Binder mutations against a maleylpyruvate isomerase domain protein

The target was the mycothiol-dependent maleylpyruvate isomerase metal-binding domain-containing protein from Actinomycetes.

Target sequence: MAFTVDDLRQLSDLTVSAWQDGIDRDWSAPAGGLTWNCLTTADHTVDTVIAPAVFLASRKLDSYPAYGIGTPGPDASPSVLVEALQTATRILVAVVREAGPDARAVIWRRPHVEIRGPADFPPRAGLELIFHAYDVCLGLGVPFDPPTDLCERLREHTRDWPMWTSPGWSSPTDDPDAWADLIRSSGRQPLPT

Starting minibinder sequence: LESREFDPEYNVAVREVGEFIRENPVGSEESRKALRAFLIKKSRQLFGVLFEELEEIADEFIR

Structure prediction before any mutation:
């Protein structure tokens, strides 16, 4: 079960729609349980999508690149941040589609430098996007409820990735409510019932 | 000393962990528990900086 570039586009579109519904809300409010406000979190979210594109495009095998593509900054308007997320998503999708099946690049550096092919870069961004989309939506007071099948593909694709074993996180389960399972596994407050 | 990577997420981690330790000097068991809770919270914010990396950053400030 794979989380694909099409799934990433869908998640990005859902995020853009939710943030647009809150475009006039107070973006200086805390993003859920984070120490950041919604502006800072949205700007960080852009970075979490654009950075994997740069990693894969660089073909670097031993480290992250010594260069990158910047974000608007947390002082940018919400509309600029939403546009930047759309742009970052298009770039990552294009980079993954252009990459041949033999392309390899560093995807993360802890616990060890890990080398992956193109198929792992959409879910790398998708994990960060799905959680931070939710964090911002909590701060804005807008609903965010990604489709169960998208959450199931993300969970299954990433189930054995090292992040889940970090303190404060837990391993995903086979709970049929995959979204609630992802939220619990990330150490966030459980979804309301 | 380390790789000259472009890593704005790591730079944010260094700044914010350093600020926390300066405001909450480490010495007692209580302060060590507070630091650990803060690092766990940061691991939810900074995915590209795993918890082990946050601990290494904190150790540089504690010495």
């Amino acid at each position: 079960m794979a989380f694909t570039v099409d799934d990433l586009r869908q998640l990005s579109d859902l995020t853009v729609s939710a943030w647009q519904d809150g475009i006039d809300r107070d973006w200086s409010a805390p993003a859920g349980g984070l120490t950041w406000n919604c502006l800072t979190t949205a700007d960080h979210t852009v970075d979490t999508v654009i950075a994997p594109a740069v990693f894969l495009a660089s073909r670097k095998l031993d480290s992250y690149p010594a260069y990158g593509i910047g974000t608007p900054g947390p002082d940018a308007s919400p509309s600029v941040l939403v546009e930047a997320l759309q742009t970052a998503t298009r770039i990552l999708v294009a980079v993954v589609r252009e990459a041949g099946p033999d392309a390899r690049a560093v995807i993360w550096r802890r616990p060890h430098v890990e080398i992956r092919g193109p198929a792992d870069f959409p879910p790398r961004a998708g994990l960060e996007l799905i959680f931070h989309a939710y964090d911002v939506c909590l701060g804005l007071g807008v609903p965010f409820d990604p489709p169960t099948d998208l959450c199931e593909r993300l969970r299954e694709h990433t189930r054995d990735w090292p992040m889940w074993t970090s303190p404060g996180w837990s391993s995903p389960t086979d709970d049929p409510d995959a979204w609630a399972d992802l939220i619990r596994s990330s150490g966030r407050q459980p979804l309301p019932t | 000393l380390e790789s000259r990577e472009f890593d704005p997420e790591y730079n944010v981690a260094v700044r914010e962990v350093g600020e926390f330790i300066r405001e909450n000097p480490v010495g007692s068991e209580e302060s060590r528990k507070a630091l650990r809770a803060f690092l766990i919270k940061k691991s939810r914010q900074l995915f590209g900086v795993l918890f082990e990396e946050l601990e290494e950053i904190a150790d540089e400030f504690i010495r």

Nothing was measured in the laboratory; all structures and outcomes here were computed predictions.

The first mutant changed the binder from K to E at position 41 and L to R at position 46. Its predicted affinity came out far behind that of the starting design, which remained the running best. K41, in helix 2, had hydrogen-bonded to the target's G33 backbone and lain against L34 and T35, while loop residue L46 had touched target W36. The mutant could not be placed reliably; the charge reversal, the loss of a hydrophobic side chain or both may have been responsible.

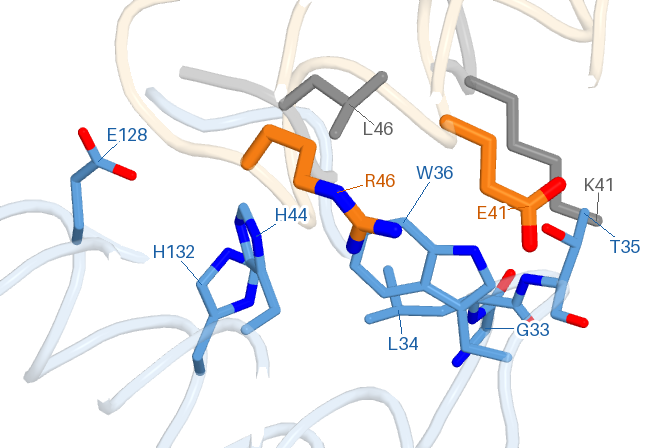
K to E at position 41 and L to R at position 46, overlaid on the earlier pose near target G33, T35 and W36, with old side chains gray, new ones orange and target residues blue. Dashes in these pictures mark polar contacts in a single prediction; only those that persist from model to model count as bonds in the text.

For E to Q at position 53, the predicted outcome was essentially unchanged affinity. This helix 3 glutamate had formed salt bridges with target R109 and R110. Neutral glutamine lost them but still rested against R110, suggesting that the charge was dispensable in this design. The mutation was not kept.

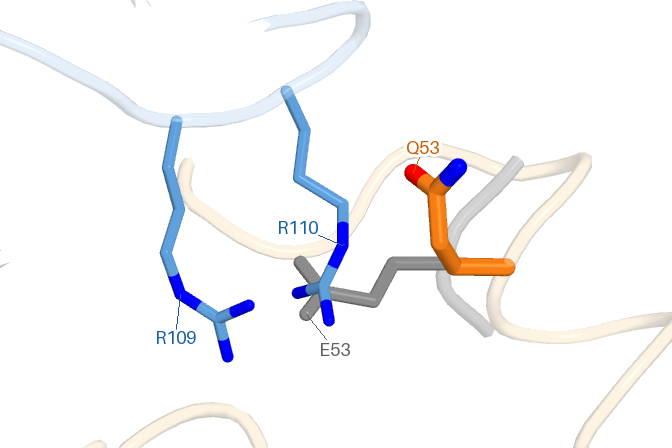
E to Q at position 53, beside target R109 and R110.

Following V in place of F at position 6, the binder was predicted to bind far more weakly. This loop phenylalanine had lain along target A66, Y67 and G68, its backbone hydrogen-bonded to that of P65. No dependable complex emerged with valine, whose short, branched side chain probably could not cover the same surface.

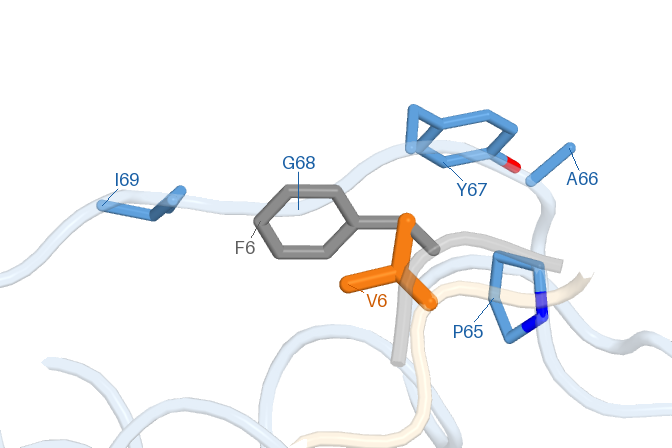
F to V at position 6, beside target P65 through I69.

When the binder carried F to Y at position 47, its computed affinity fell. The loop phenylalanine had nestled among target L127, E128, F131, M163 and W169. The mutant's placement was uncertain, but this largely nonpolar pocket may have lacked room for a hydroxyl or made it costly to bury.

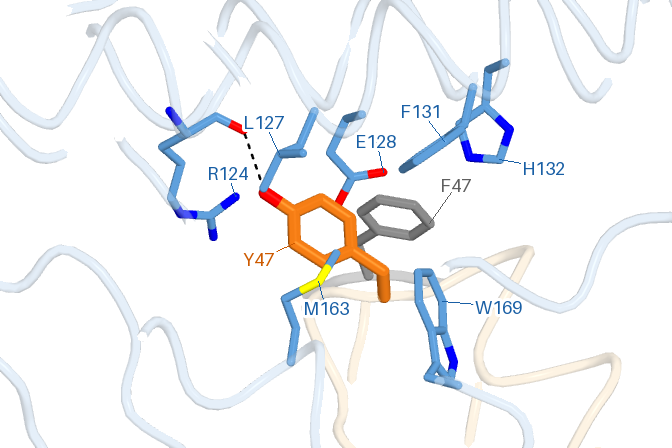
F to Y at position 47, among target L127, E128, F131, M163 and W169.

In the modelled complex, E to I at position 16 made binding far less favorable than in the running best. The helix 1 glutamate had hydrogen-bonded to target W36. Isoleucine's side chain cannot accept such a bond, a plausible cause, though no reliable structure was available to confirm it.

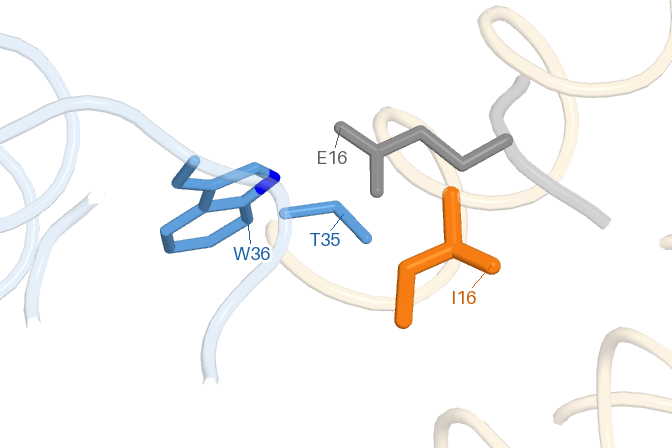
E to I at position 16, beside target T35 and W36.

With E to Q at position 56, the binder was expected to bind much worse. The helix 3 glutamate had formed a salt bridge with target R110, and the mutant found no convincing pose. The charge seemed to matter more here than at position 53, at least in the starting design.

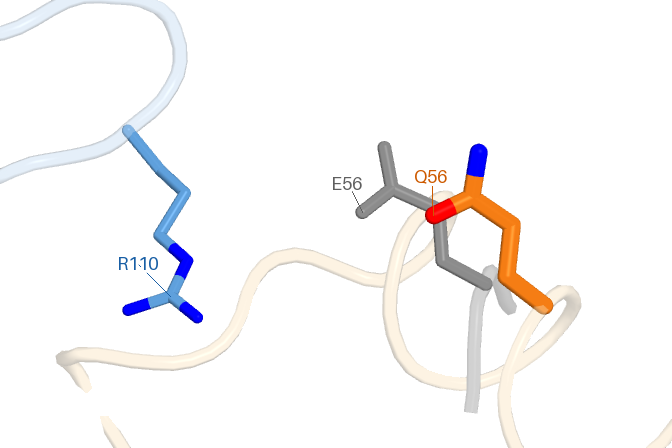
E to Q at position 56, beside target R110.

The predicted affinity of the mutant with F to Y at position 6 came out ahead, making it the running best. Tyrosine retained the backbone bond to target P65 and the contacts with Y67 and G68, left A66, and reached D47, A51 and V54, hydrogen-bonding to D47. Keeping the ring while adding a hydroxyl with a partner plausibly helped. Elsewhere, binder D7 gained a salt bridge with target R110, while binder S43 lost a hydrogen bond to target W169.

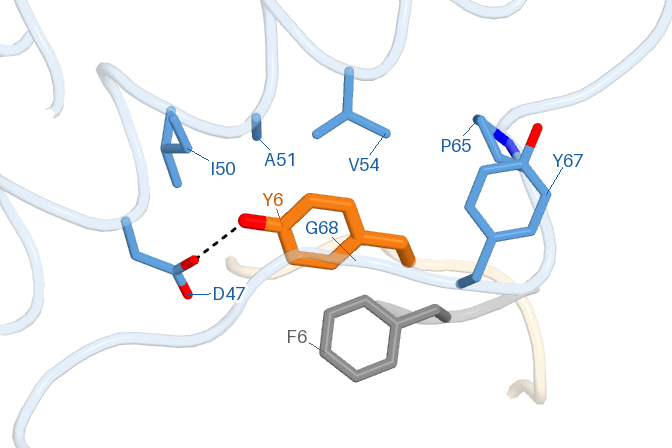
F to Y at position 6, among target D47, A51, V54 and Y67.

For Y to F at position 6 with F to I at position 47, the predicted outcome was a large gain of affinity, and this mutant became the running best. Position 6 gave up target D47 and V54 but kept A51. I47 stayed against target E128, F131 and W169, exchanging L127 and M163 for H132. Because position 6 had reverted, isoleucine alone distinguished this mutant from the starting design, which it also far surpassed in the predictions. A smaller, branched hydrophobic side chain apparently suited the pocket better than either ring.

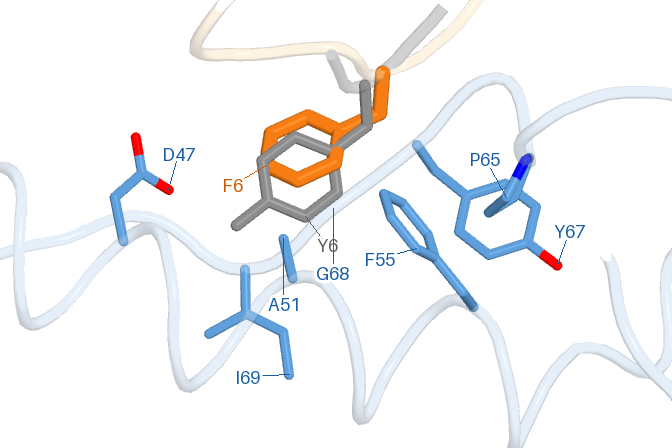
Y to F at position 6, among target D47, A51, Y67 and G68.

Following E to Q at position 5 and E to L at position 53, modelled binding was far weaker. Loop residue E5 had touched target S63 and Y64 and paired with R109; glutamine held no lasting contact. L53 still touched target R110 but lost the salt bridge, and binder F6 lost its backbone bond to target P65. A renewed bridge from binder E56 to R110 did not compensate. The earlier tolerance at position 53 cast suspicion on position 5, without isolating it.

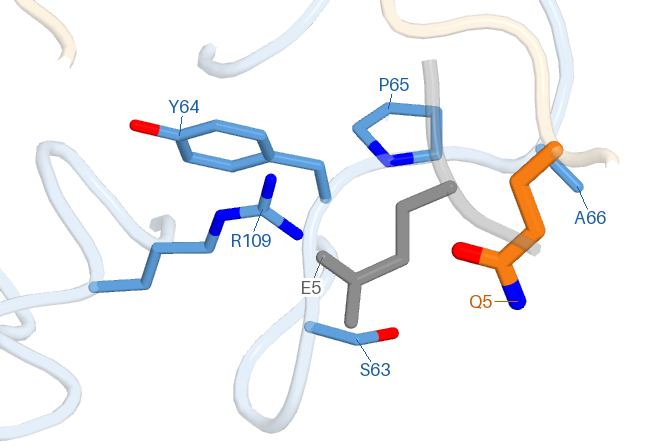
E to Q at position 5, beside target S63, Y64 and R109.

When the binder carried F to I at position 6 and E to D at position 52, its predicted affinity fell steeply. F6 had rested on target A51, Y67 and G68, whereas E52, in helix 3, had no stable partner. The poorly defined complex echoed valine at position 6, consistent with a need for a ring, although aspartate may have contributed.

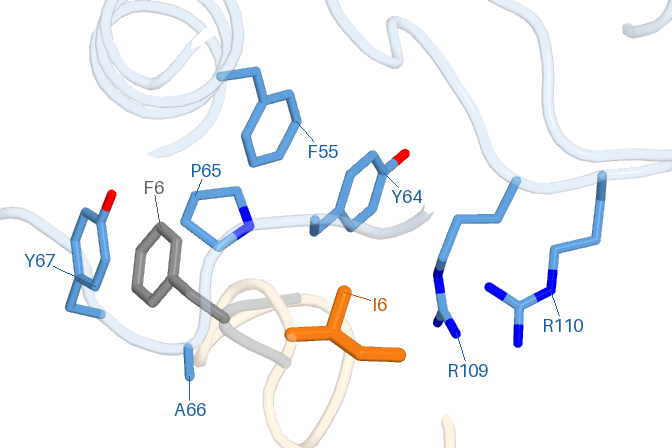
F to I at position 6, overlaid on the earlier pose near target P65, A66 and Y67.

In the modelled complex, the mutant with K to N at position 42 and E to I at position 53 bound far less favorably than the running best. K42, in helix 2, had hydrogen-bonded to target T35, and E53 had paired with target R110. No trustworthy pose resulted. Asparagine may have been too short, or isoleucine ill suited beside arginine.

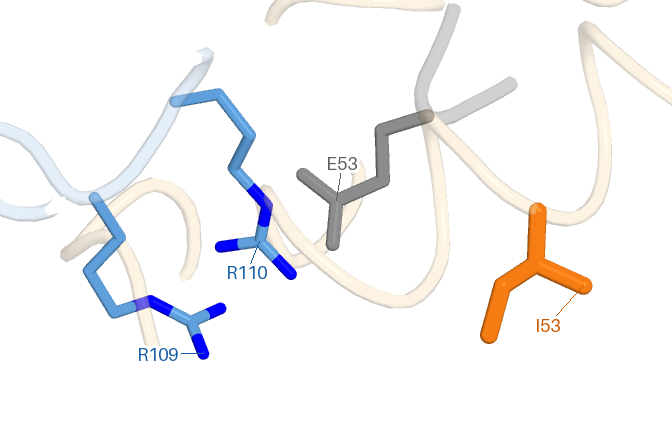
E to I at position 53, overlaid on the earlier pose near target R109 and R110.

With E to W at position 5 and E to F at position 9, the binder was expected to bind much worse. E5 had paired with target R109, while E9, in helix 1, had touched target H44 and T48 near the like-charged E128. The mutant's placement was unresolved. Any relief of repulsion was perhaps outweighed by the lost salt bridge or the added bulk.

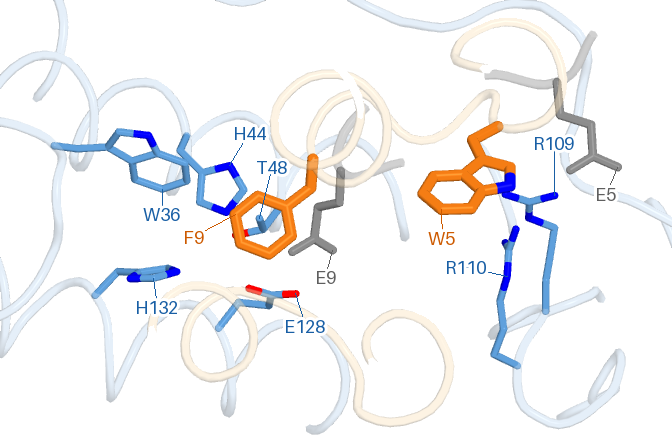
E to W at position 5 and E to F at position 9, overlaid on the earlier pose near target H44, T48, R109 and E128.

Set against the running best, K to N at position 41 came out behind in predicted affinity. Lysine had bonded to the target's G33 backbone and lain along L34 and T35. Asparagine only grazed G33 and T35, suggesting that the site favored lysine's long reach.

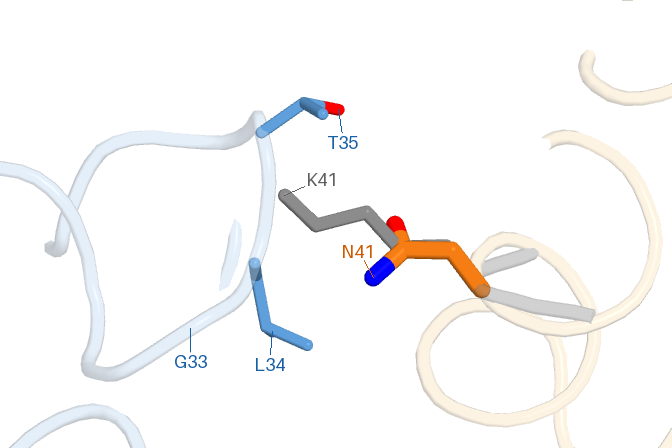
K to N at position 41, beside target G33, L34 and T35.

For E to S at position 52, the predicted outcome was a loss of affinity. Neither residue engaged the target consistently, so the contacts did not explain the result.

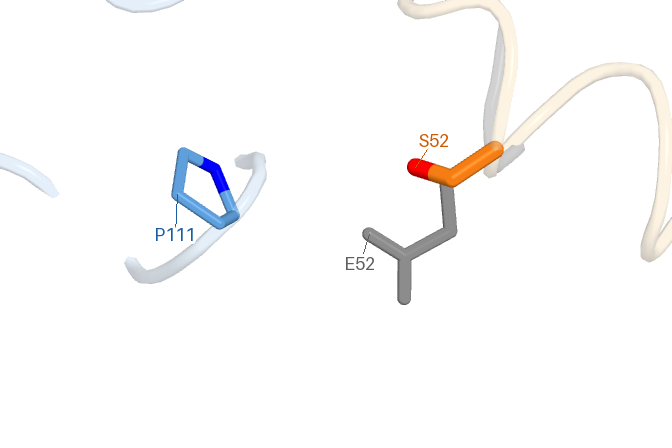
E to S at position 52, with target P111.

Following Q to N at position 45, computed binding was weaker. In helix 2, asparagine preserved glutamine's contacts with target L34 and W36, its bond to the T35 side chain and its backbone bonds to H44 and H132. It lost the packing against T35 and the bond to that residue's backbone, probably because it was one methylene shorter.

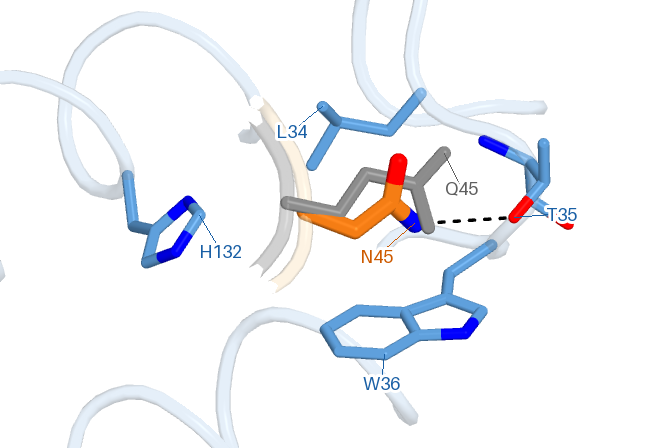
Q to N at position 45, among target L34, T35, W36 and H132.

When the binder carried R to T at position 44 and L to Q at position 50, its predicted affinity fell. R44, in helix 2, had hydrogen-bonded to the target backbone at S186 and G187; threonine touched G168 instead, keeping the backbone bond to R188. Loop residue L50 had touched target R110, P162 and M163, and glutamine retained only R110. Either lost reach or lost nonpolar packing could have accounted for the decline.

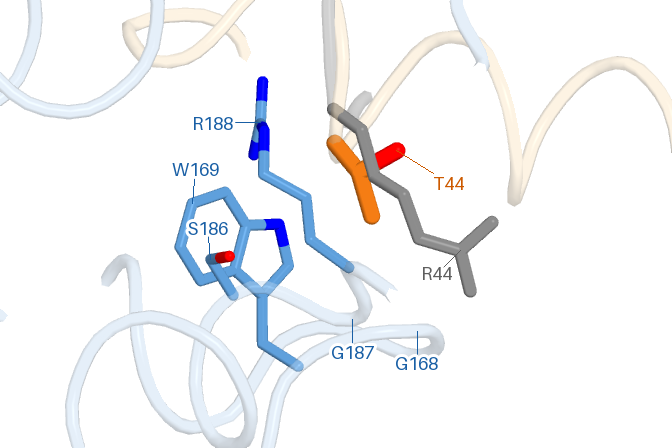
R to T at position 44, near target G168, S186, G187 and R188.

In the modelled complex, R to D at position 4 made binding far less favorable. This loop arginine had merely brushed target A66, and the mutant could not be positioned with confidence. The contacts left the cost of this charge reversal unexplained.

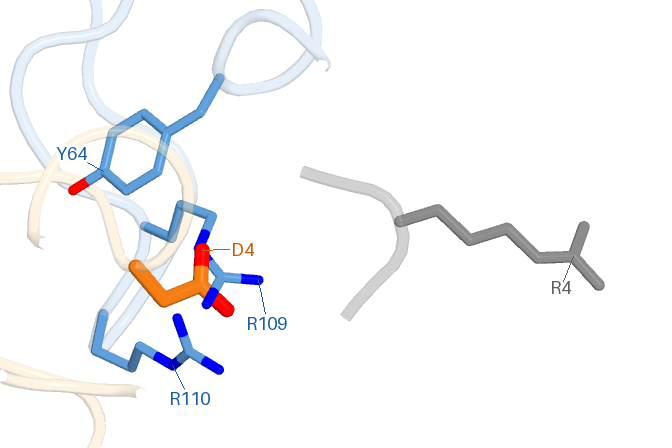
R to D at position 4, overlaid on the earlier pose near target Y64, R109 and R110.

The best design overall differed from the start only by F to I at position 47. It had a confidently modelled interface and was predicted to bind far better.

Final sequence: LESREFDPEYNVAVREVGEFIRENPVGSEESRKALRAFLIKKSRQLIGVLFEELEEIADEFIR

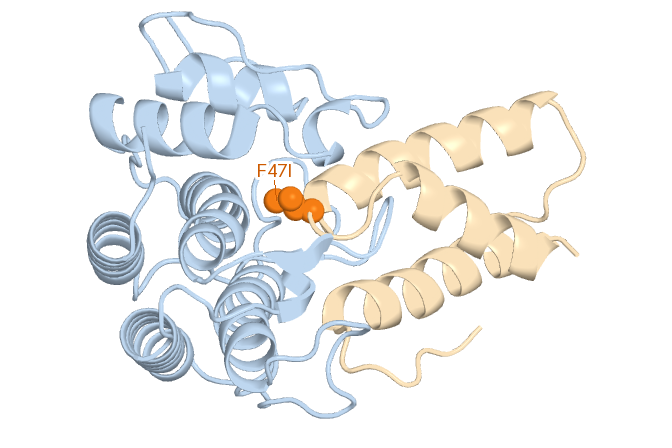
The final complex, with the target pale blue, the binder pale orange and the changed side chain, I47, as orange spheres.

The predictions favored a binder with a compact hydrophobic residue at position 47, against target F131, H132 and W169, and an aromatic ring at position 6, against target Y67 and G68. Tyrosine improved on phenylalanine at position 6 but was never tried alongside I47. Long polar side chains were preferred at positions 41 and 45, reaching target G33 through T35, as was glutamate at position 16, bonding to target W36. Binder E5, D7 and E53 met target R109 and R110, although the charge at position 53 seemed expendable in the starting design. Binder K42 and R44 supplied further hydrogen bonds, and L46 and L50 nonpolar packing, but each was mutated only in combination.

The predictions disfavored aromatic rings at position 47, branched aliphatic residues at position 6, shorter side chains at positions 41 and 45, isoleucine at position 16 and, in the starting design, neutralizing E56. They also penalized aspartate at position 4 and serine at position 52, so a residue with little target contact was not necessarily free to change.